The target was an amidohydrolase-related domain-containing protein from Streptomyces: MPNTTRVLLSGGPDWISIPAVWEVRSLEMDPKVKILCGNAYEHFEFSGSYSMHNGHRLPVYHWCRRTYVAE

The starting binder was a 118-residue nanobody: QVQLVQSGGGLVQAGGSLRLSCAASVRTFSFNLMGWYRQAPGKQRELVADIFSDGDTNYADSGKGRFTISRDNAKNTVYLQMNRLKPEDTAVYYCHAANFRYLPIMAWGQGTQVTVSS

Co-folded model of the target and the binder:
Amino acid sequence: MPNTTRVLLSGGPDWISIPAVWEVRSLEMDPKVKILCGNAYEHFEFSGSYSMHNGHRLPVYHWCRRTYVAE
Amino acid sequence: QVQLVQSGGGLVQAGGSLRLSCAASVRTFSFNLMGWYRQAPGKQRELVADIFSDGDTNYADSGKGRFTISRDNAKNTVYLQMNRLKPEDTAVYYCHAANFRYLPIMAWGQGTQVTVSS
């Protein structure tokens, strides 16, 4: 498999405010992520912070904004 | 638009068992990761278990040895078998699914109440 990095998603409205595991290619290649959830894109970006998860220190991406899918 | 539809919750006596199910509305792709989270009154939502498409699993300590996660990739369905239930397992359980690449998508189920009486 290609090299990937596990990260934590944090923040945002509703259900997405719970830290959840995600994968990016690297912090350098994917400093921002755009994730489709329902009829909206949830935007996260690397916060510069790290948090412990299952004994591993993972980079934290904070929610920035939501944009909606055009019809 | 992806919807996760949950079933299988309810009220059970301590020591009993429940099986939760969660089916995704789409069948055009498999999710990289599916899992279960729970939120008890006065607590934060926490991971219970997750399972990757290749079958690799991870369990939170609170349910380790009592809970089993499994998935059916063809049906885009994830299951949580909960055995030897304790009152401390009382919570709303949420299904989660994520696809990381090519089509980054995540979805949450609507939640199902699990209540374990002593």
């Amino acid at each position: 498999m290609p090299n990937t990095t596990r990260v934590l998603l944090s923040g945002g409205p509703d259900w997405i405010s719970i830290p959840a595991v995600w994968e990016v290619r690297s912090l350098e290649m994917d400093p921002k992520v755009k994730i489709l959830c329902g009829n909206a894109y949830e935007h996260f970006e690397f916060s510069g912070s790290y948090s412990m998860h299952n004994g591993h220190r993972l980079p934290v991406y904070h929610w920035c904004r939501r944009t909606y899918v055009a019809e | 638009q992806v919807q996760l539809v949950q079933s299988g919750g309810g009220l059970v006596q301590a020591g009993g068992s429940l099986r939760l199910s969660c089916a995704a509305s789409v069948r055009t792709f498999s999710f990289n990761l599916m899992g279960w989270y729970r939120q008890a009154p006065g607590k934060q939502r926490e991971l219970v278990a997750d399972i990757f498409s290749d079958g690799d699993t991870n369990y939170a300590d609170s349910g380790k040895g009592r809970f089993t996660i499994s998935r059916d990739n063809a049906k885009n369905t994830v299951y949580l078998q909960m055995n030897r239930l304790k009152p401390e397992d009382t919570a709303v359980y949420y299904c989660h699914a994520a696809n990381f690449r090519y089509l980054p998508i995540m979805a949450w189920g609507q939640g199902t109440q699990v209540t374990v009486s002593s």

The site combined strand residues of the target, notably W22, E23 and I35 to C37, with a loop around I18. The binder's CDR3 loop supplied most of the contact. Its F100 lay against target W22 and E23, its P104 and M106 formed backbone hydrogen bonds with target L36, and the M106 side chain nestled among target I16, W22, I35, C37 and F44.

Numbering is sequential along each chain and follows no antibody scheme. All structures and binding effects were computed, and none was tested experimentally. Each variant was made from the best design so far, the incumbent, and compared with it.

The F100Y and P104S variant fell far short of the incumbent in predicted binding. No reliable pose emerged, so the fate of the contacts with target W22, E23 and L36 was unknown. Both mutations were dropped, and neither could be blamed individually.

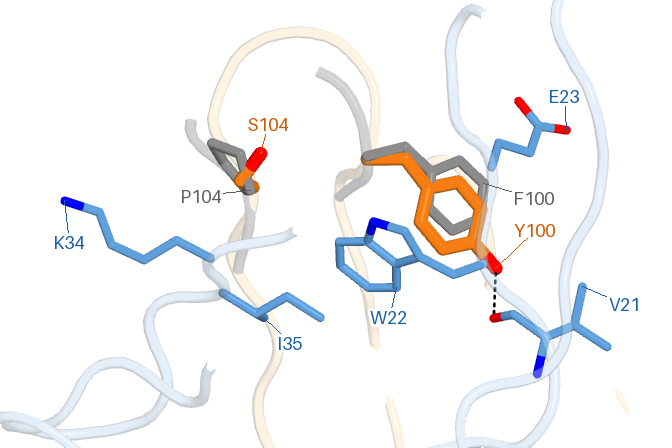
F100Y and P104S near target W22, E23 and I35, with old side chains gray, new ones orange and target residues blue. Here and below, any dashes link polar atoms that lie close in one sampled model; the text follows the consensus of the predictions, so the two can differ.

The binder was changed by M106V, and predicted binding suffered. Valine kept the backbone bond to target L36 and contact with W22, but traded target I16, I35, C37 and F44 for I18 and P19. Binder W108 shifted from target W15 to S17, and binder L33 met target P19. A short, branched side chain probably could not fill the space methionine reached, and M106 stayed.

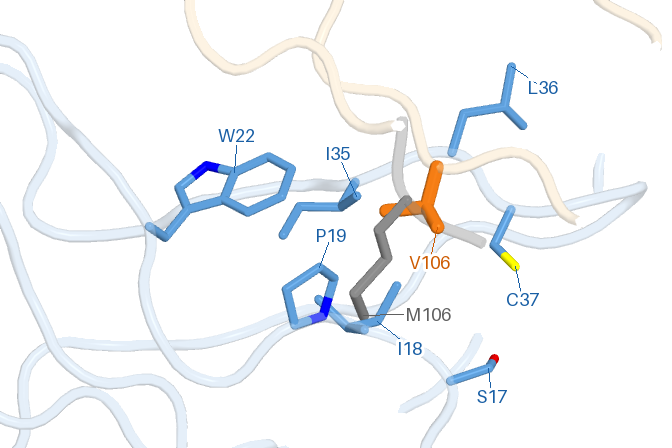
M106V among target I18, P19, W22, I35 and C37.

The computed outcome of N99S with M106I was a large loss of binding. Binder N99 had only grazed target W22, whereas M106 had been closely surrounded. That made isoleucine the likelier culprit, although without a dependable pose this remained a guess.

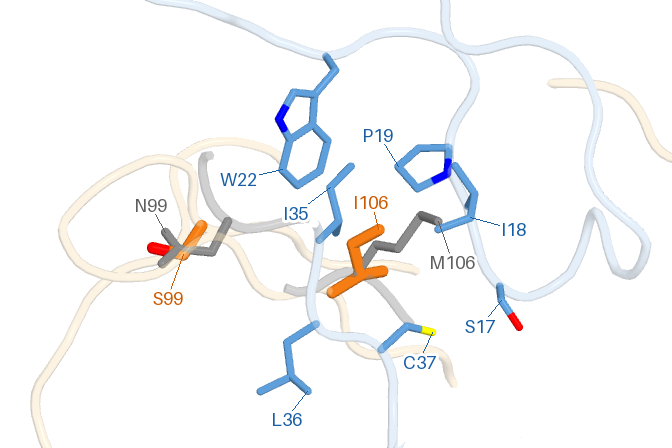
N99S and M106I with target P19, W22, I35 and C37.

Together, F100M and R101H were unfavorable for predicted binding. Methionine still rested on target W22 and E23, and histidine, like arginine, made only glancing contact around target T4. A flexible chain may have covered the tryptophan less well than a flat ring, but the contacts did not separate the two mutations.

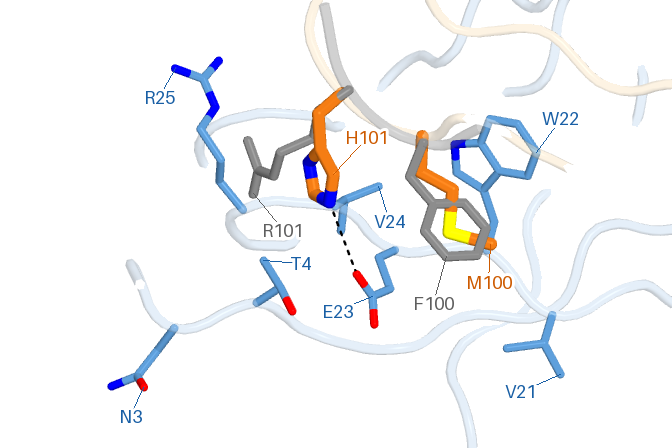
F100M and R101H near target T4, W22, E23 and R25.

The F100L and P104L variant was predicted to bind far worse. It removed both the aromatic ring against target W22 and the proline that constrained the binder's backbone beside target L36. Either loss could have mattered, as the binder could no longer be placed with confidence.

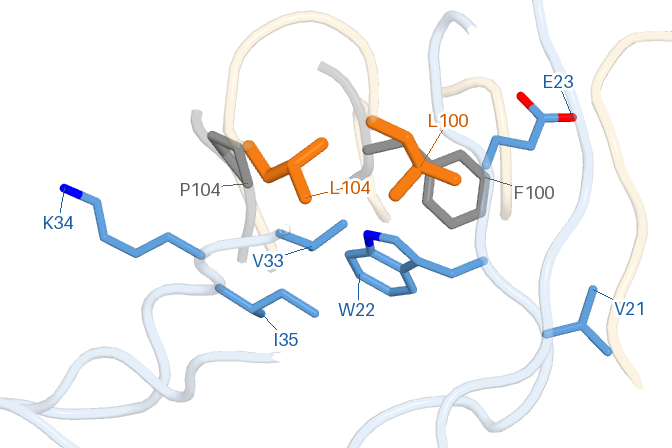
F100L and P104L beside target W22, E23, K34 and I35.

Modeled binding of the N99V and F100L variant also lagged far behind the incumbent's. Again no trustworthy pose showed what became of the contacts with target W22 and E23. Suspicion fell on F100L, shared with the previous variant, though it had a partner each time.

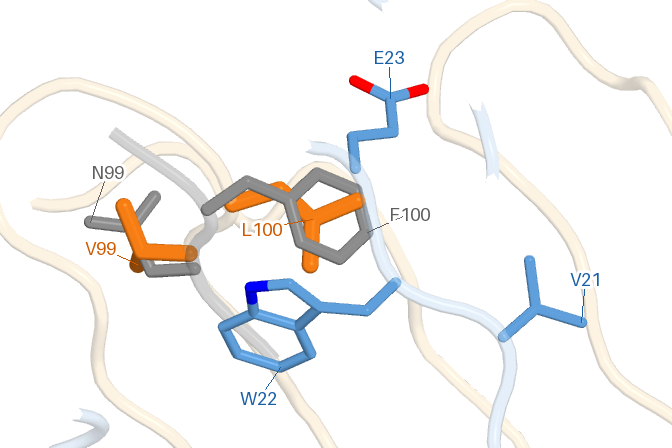
N99V and F100L with target V21, W22 and E23.

Introducing F100Y and R101Q impaired predicted binding. Tyrosine preserved the packing against target W22 and E23, glutamine merely brushed target M1, and binder M106 lost contact with target W22. Because a pose survived here, tyrosine alone seemed unlikely to explain the earlier collapse of F100Y with P104S.

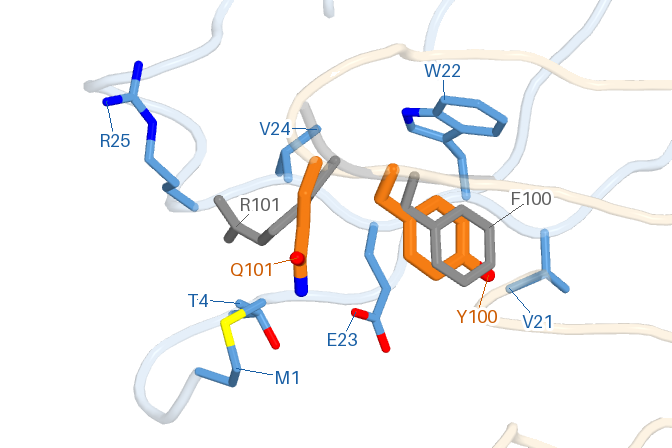
F100Y and R101Q near target M1, T4, W22 and E23.

P104V alone resulted in a large predicted loss of binding. Proline had bonded to target L36 through its backbone, and with valine no convincing complex formed. Valine has the same backbone carbonyl, so its side chain probably disturbed the loop's shape or fit.

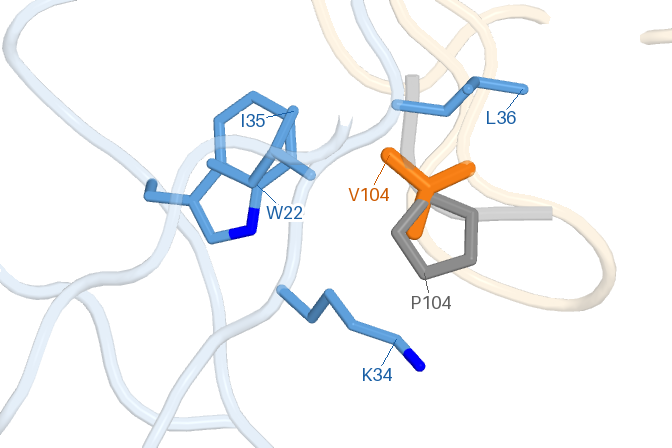
P104V beside target W22, K34, I35 and L36.

Combining R101S with P104V was strongly unfavorable for modeled binding. The pose was again uncertain. Serine replaced an arginine that had only skimmed target N3, T4 and R25, and it did not rescue P104V. The starting design remained the incumbent.

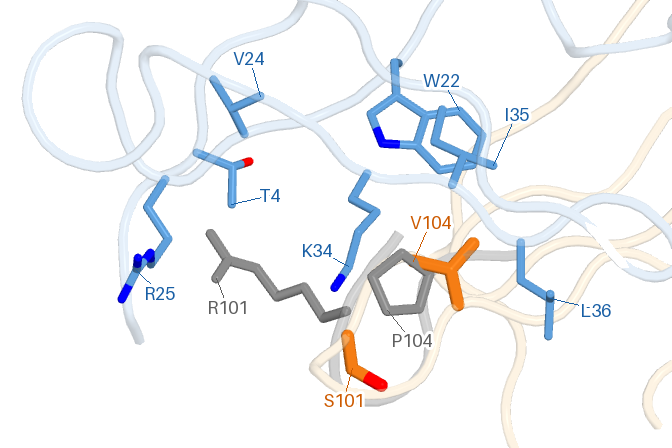
R101S and P104V with target T4, W22, R25 and L36.

The R101Y and I105Y variant was predicted to bind better and became the incumbent. Unlike the loosely placed arginine, binder Y101 packed against target T4 and hydrogen-bonded to target E23. Binder Y105 lay on target L36, as isoleucine had. The new contacts pointed to Y101, whose ring and hydroxyl suit a partly polar surface, but both mutations were carried forward and shared the credit.

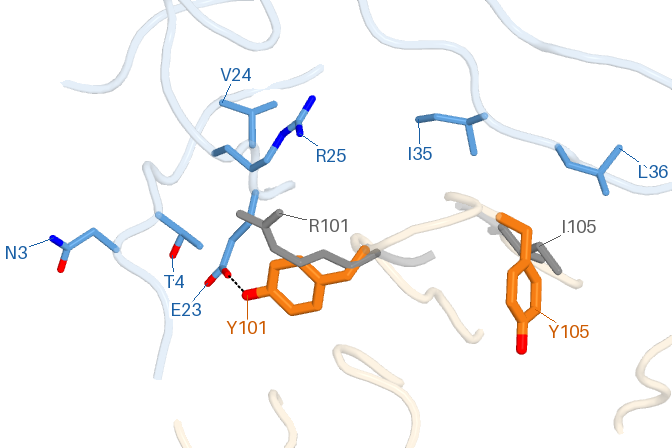
R101Y and I105Y near target T4, E23, R25 and L36.

The L33D variant underperformed this new incumbent in predicted binding. Binder L33, in CDR1, had lightly touched target V21, while aspartate found no lasting contact. Placing an unpartnered charge near a nonpolar side chain may have been costly.

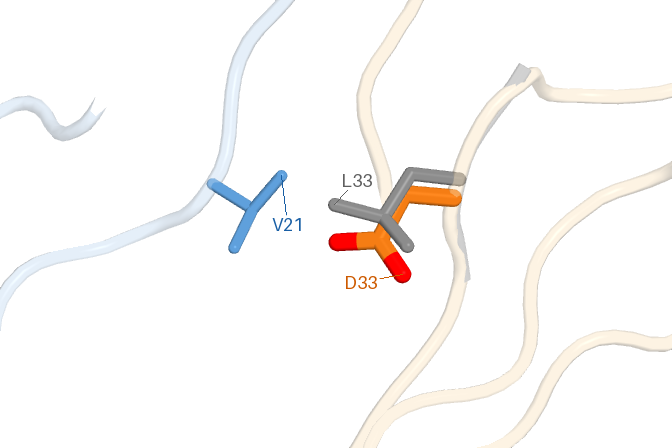
L33D beside target V21.

Changing the binder by D56W weakened predicted binding. This CDR2 aspartate had formed a salt bridge with target R6, which tryptophan hardly touched. Added bulk apparently could not replace the charge pairing, and D56 was retained.

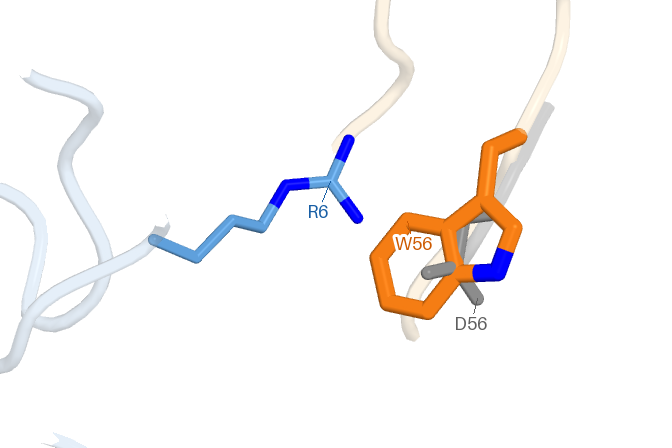
D56W beside target R6.

The modeled outcome of P104N was a gain in binding, and the variant became the incumbent. Asparagine kept the backbone bond to target L36 and exchanged proline's packing on target I35 for a hydrogen bond to target W22. In the binder's framework, L47 gained contact with target A20, and W108 with target P19. Proline was therefore not essential. The amide plausibly supplied a bond that valine and leucine could not make and that serine might be too short to reach.

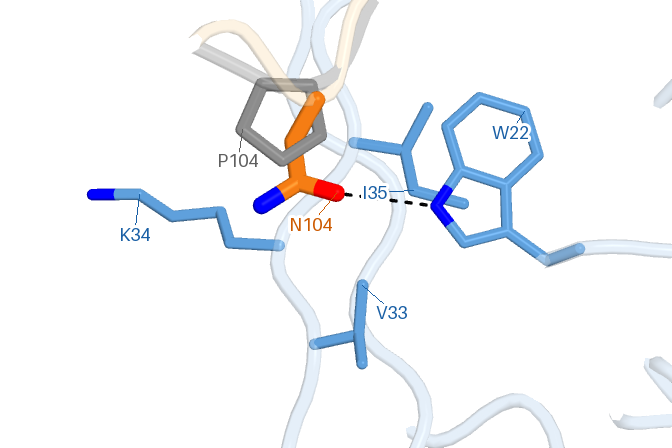
P104N near target W22, V33, K34 and I35.

N104P with M106L was highly unfavorable for predicted binding. Restoring proline removed the hydrogen bond to target W22. Leucine held on to target P19 and C37 and added I18, but lost W22 and I35. Binder Y37, R45 and L47 also lost contacts with the target loop at S17 and A20. The drop exceeded the gain from P104N, suggesting that leucine carried its own cost.

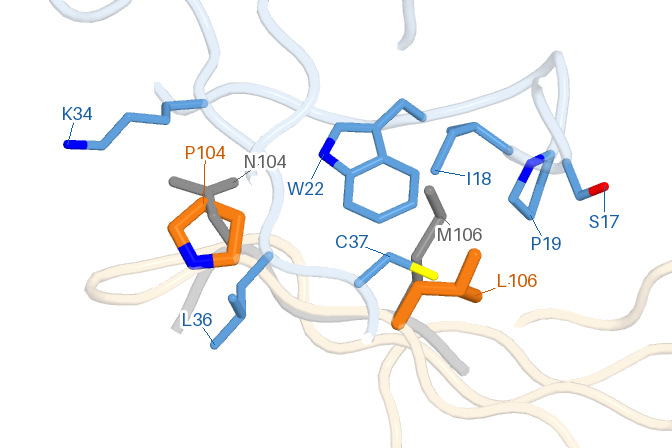
N104P and M106L among target I18, P19, W22, L36 and C37.

The D50S and F100Q variant bound far worse in the predictions. Glutamine still lay against target W22 and E23 and even added a hydrogen bond to the target V21 backbone, while serine lost aspartate's faint contact with V21. Binder Y37 and R45 lost their hydrogen bonds to target A20 and S17, respectively. The new bond seemingly could not offset the wider disruption.

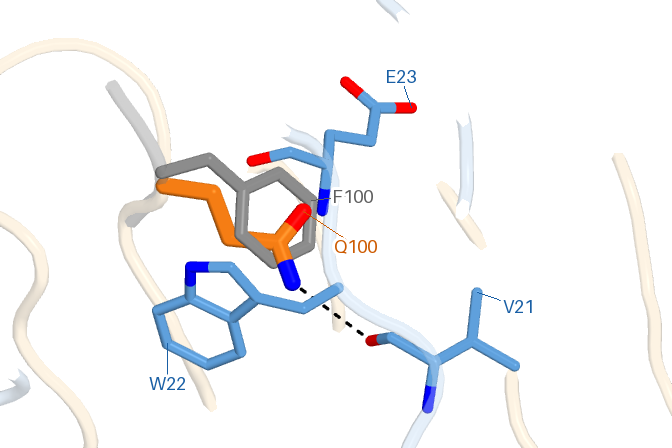
F100Q against target V21, W22 and E23.

The L33N and Y101E variant trailed the incumbent by a wide margin in computed binding. Neither new residue kept a stable contact, so the packing and hydrogen bonds of binder Y101 with target T4 and E23 disappeared. Glutamate may also have been repelled by E23, although L33N could have contributed to the loss.

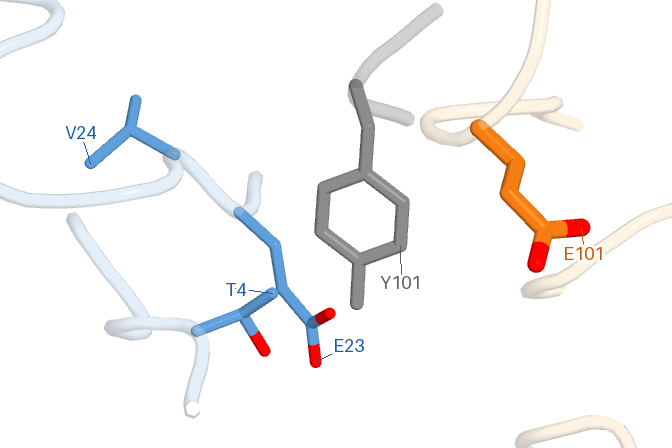
Y101E near target T4, E23 and V24.

The binder received S30R, and a severe impairment of predicted binding followed. Neither serine nor arginine at this CDR1 position engaged the target consistently, so the contacts did not explain the result. S30 stayed.

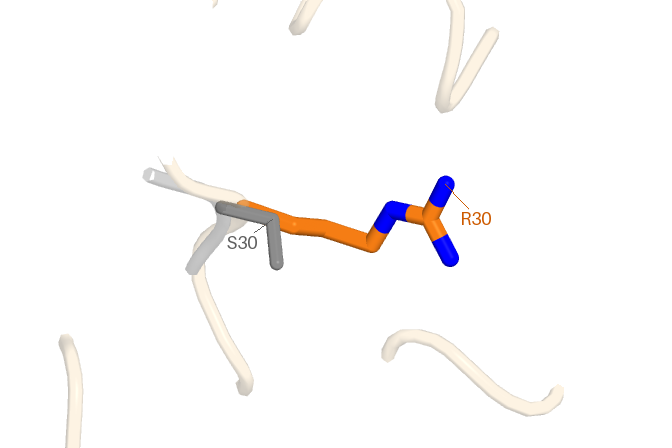
S30R, with no target residue close enough to be drawn.

Y59V with N99W brought a predicted gain in binding, and both were kept. Valine gave up tyrosine's marginal contact with target N54, and tryptophan only grazed target W22, as asparagine had. The contacts offered no clear reason for the gain and singled out neither mutation.

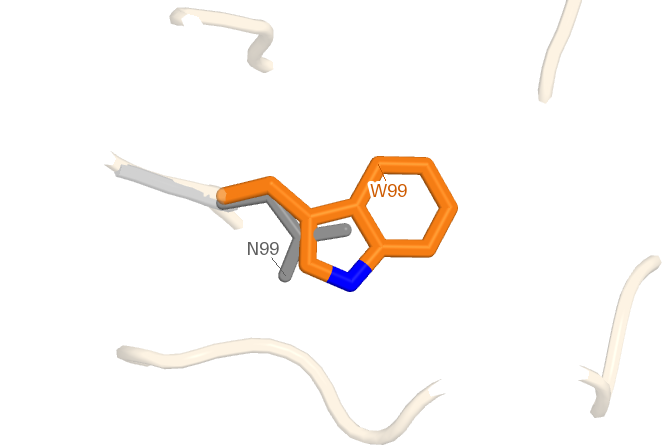
N99W, with no target residue near enough to be shown.

That variant was the best overall. It carried Y59V, N99W, R101Y, P104N and I105Y, had a confidently modeled interface, and was predicted to bind far better than the starting design.

Its sequence was: QVQLVQSGGGLVQAGGSLRLSCAASVRTFSFNLMGWYRQAPGKQRELVADIFSDGDTNVADSGKGRFTISRDNAKNTVYLQMNRLKPEDTAVYYCHAAWFYYLNYMAWGQGTQVTVSS

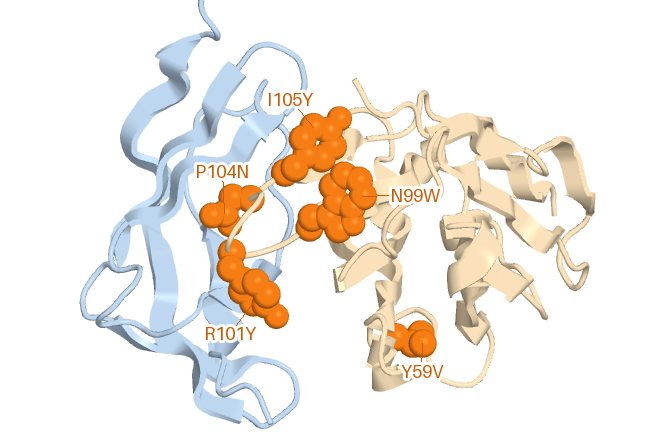
The final complex, with the target pale blue, the binder pale orange and side chains that differ from the start as orange spheres.

Against this target, the predictions favored a CDR3 that paired its backbone with target L36 through positions 104 and 106 while surrounding target W22. At binder position 106 they preferred long, unbranched methionine, and at 104 an asparagine able to hydrogen-bond to W22. Phenylalanine at 100, tyrosine at 101 against target T4 and E23 to R25, and tyrosine at 105 over target L36 completed the favored loop contacts, though those positions were only ever mutated alongside another. Around this core, binder D56 supplied a negative charge for target R6, and framework residues Y37, R45, L47 and W108 held the target loop from S17 to A20.

The predictions disfavored variants with branched side chains at binder position 106, valine, leucine or serine at 104, or any tested replacement of F100. They also argued against acidic residues at 33 or 101, arginine at 30, and giving up the D56 salt bridge for bulk.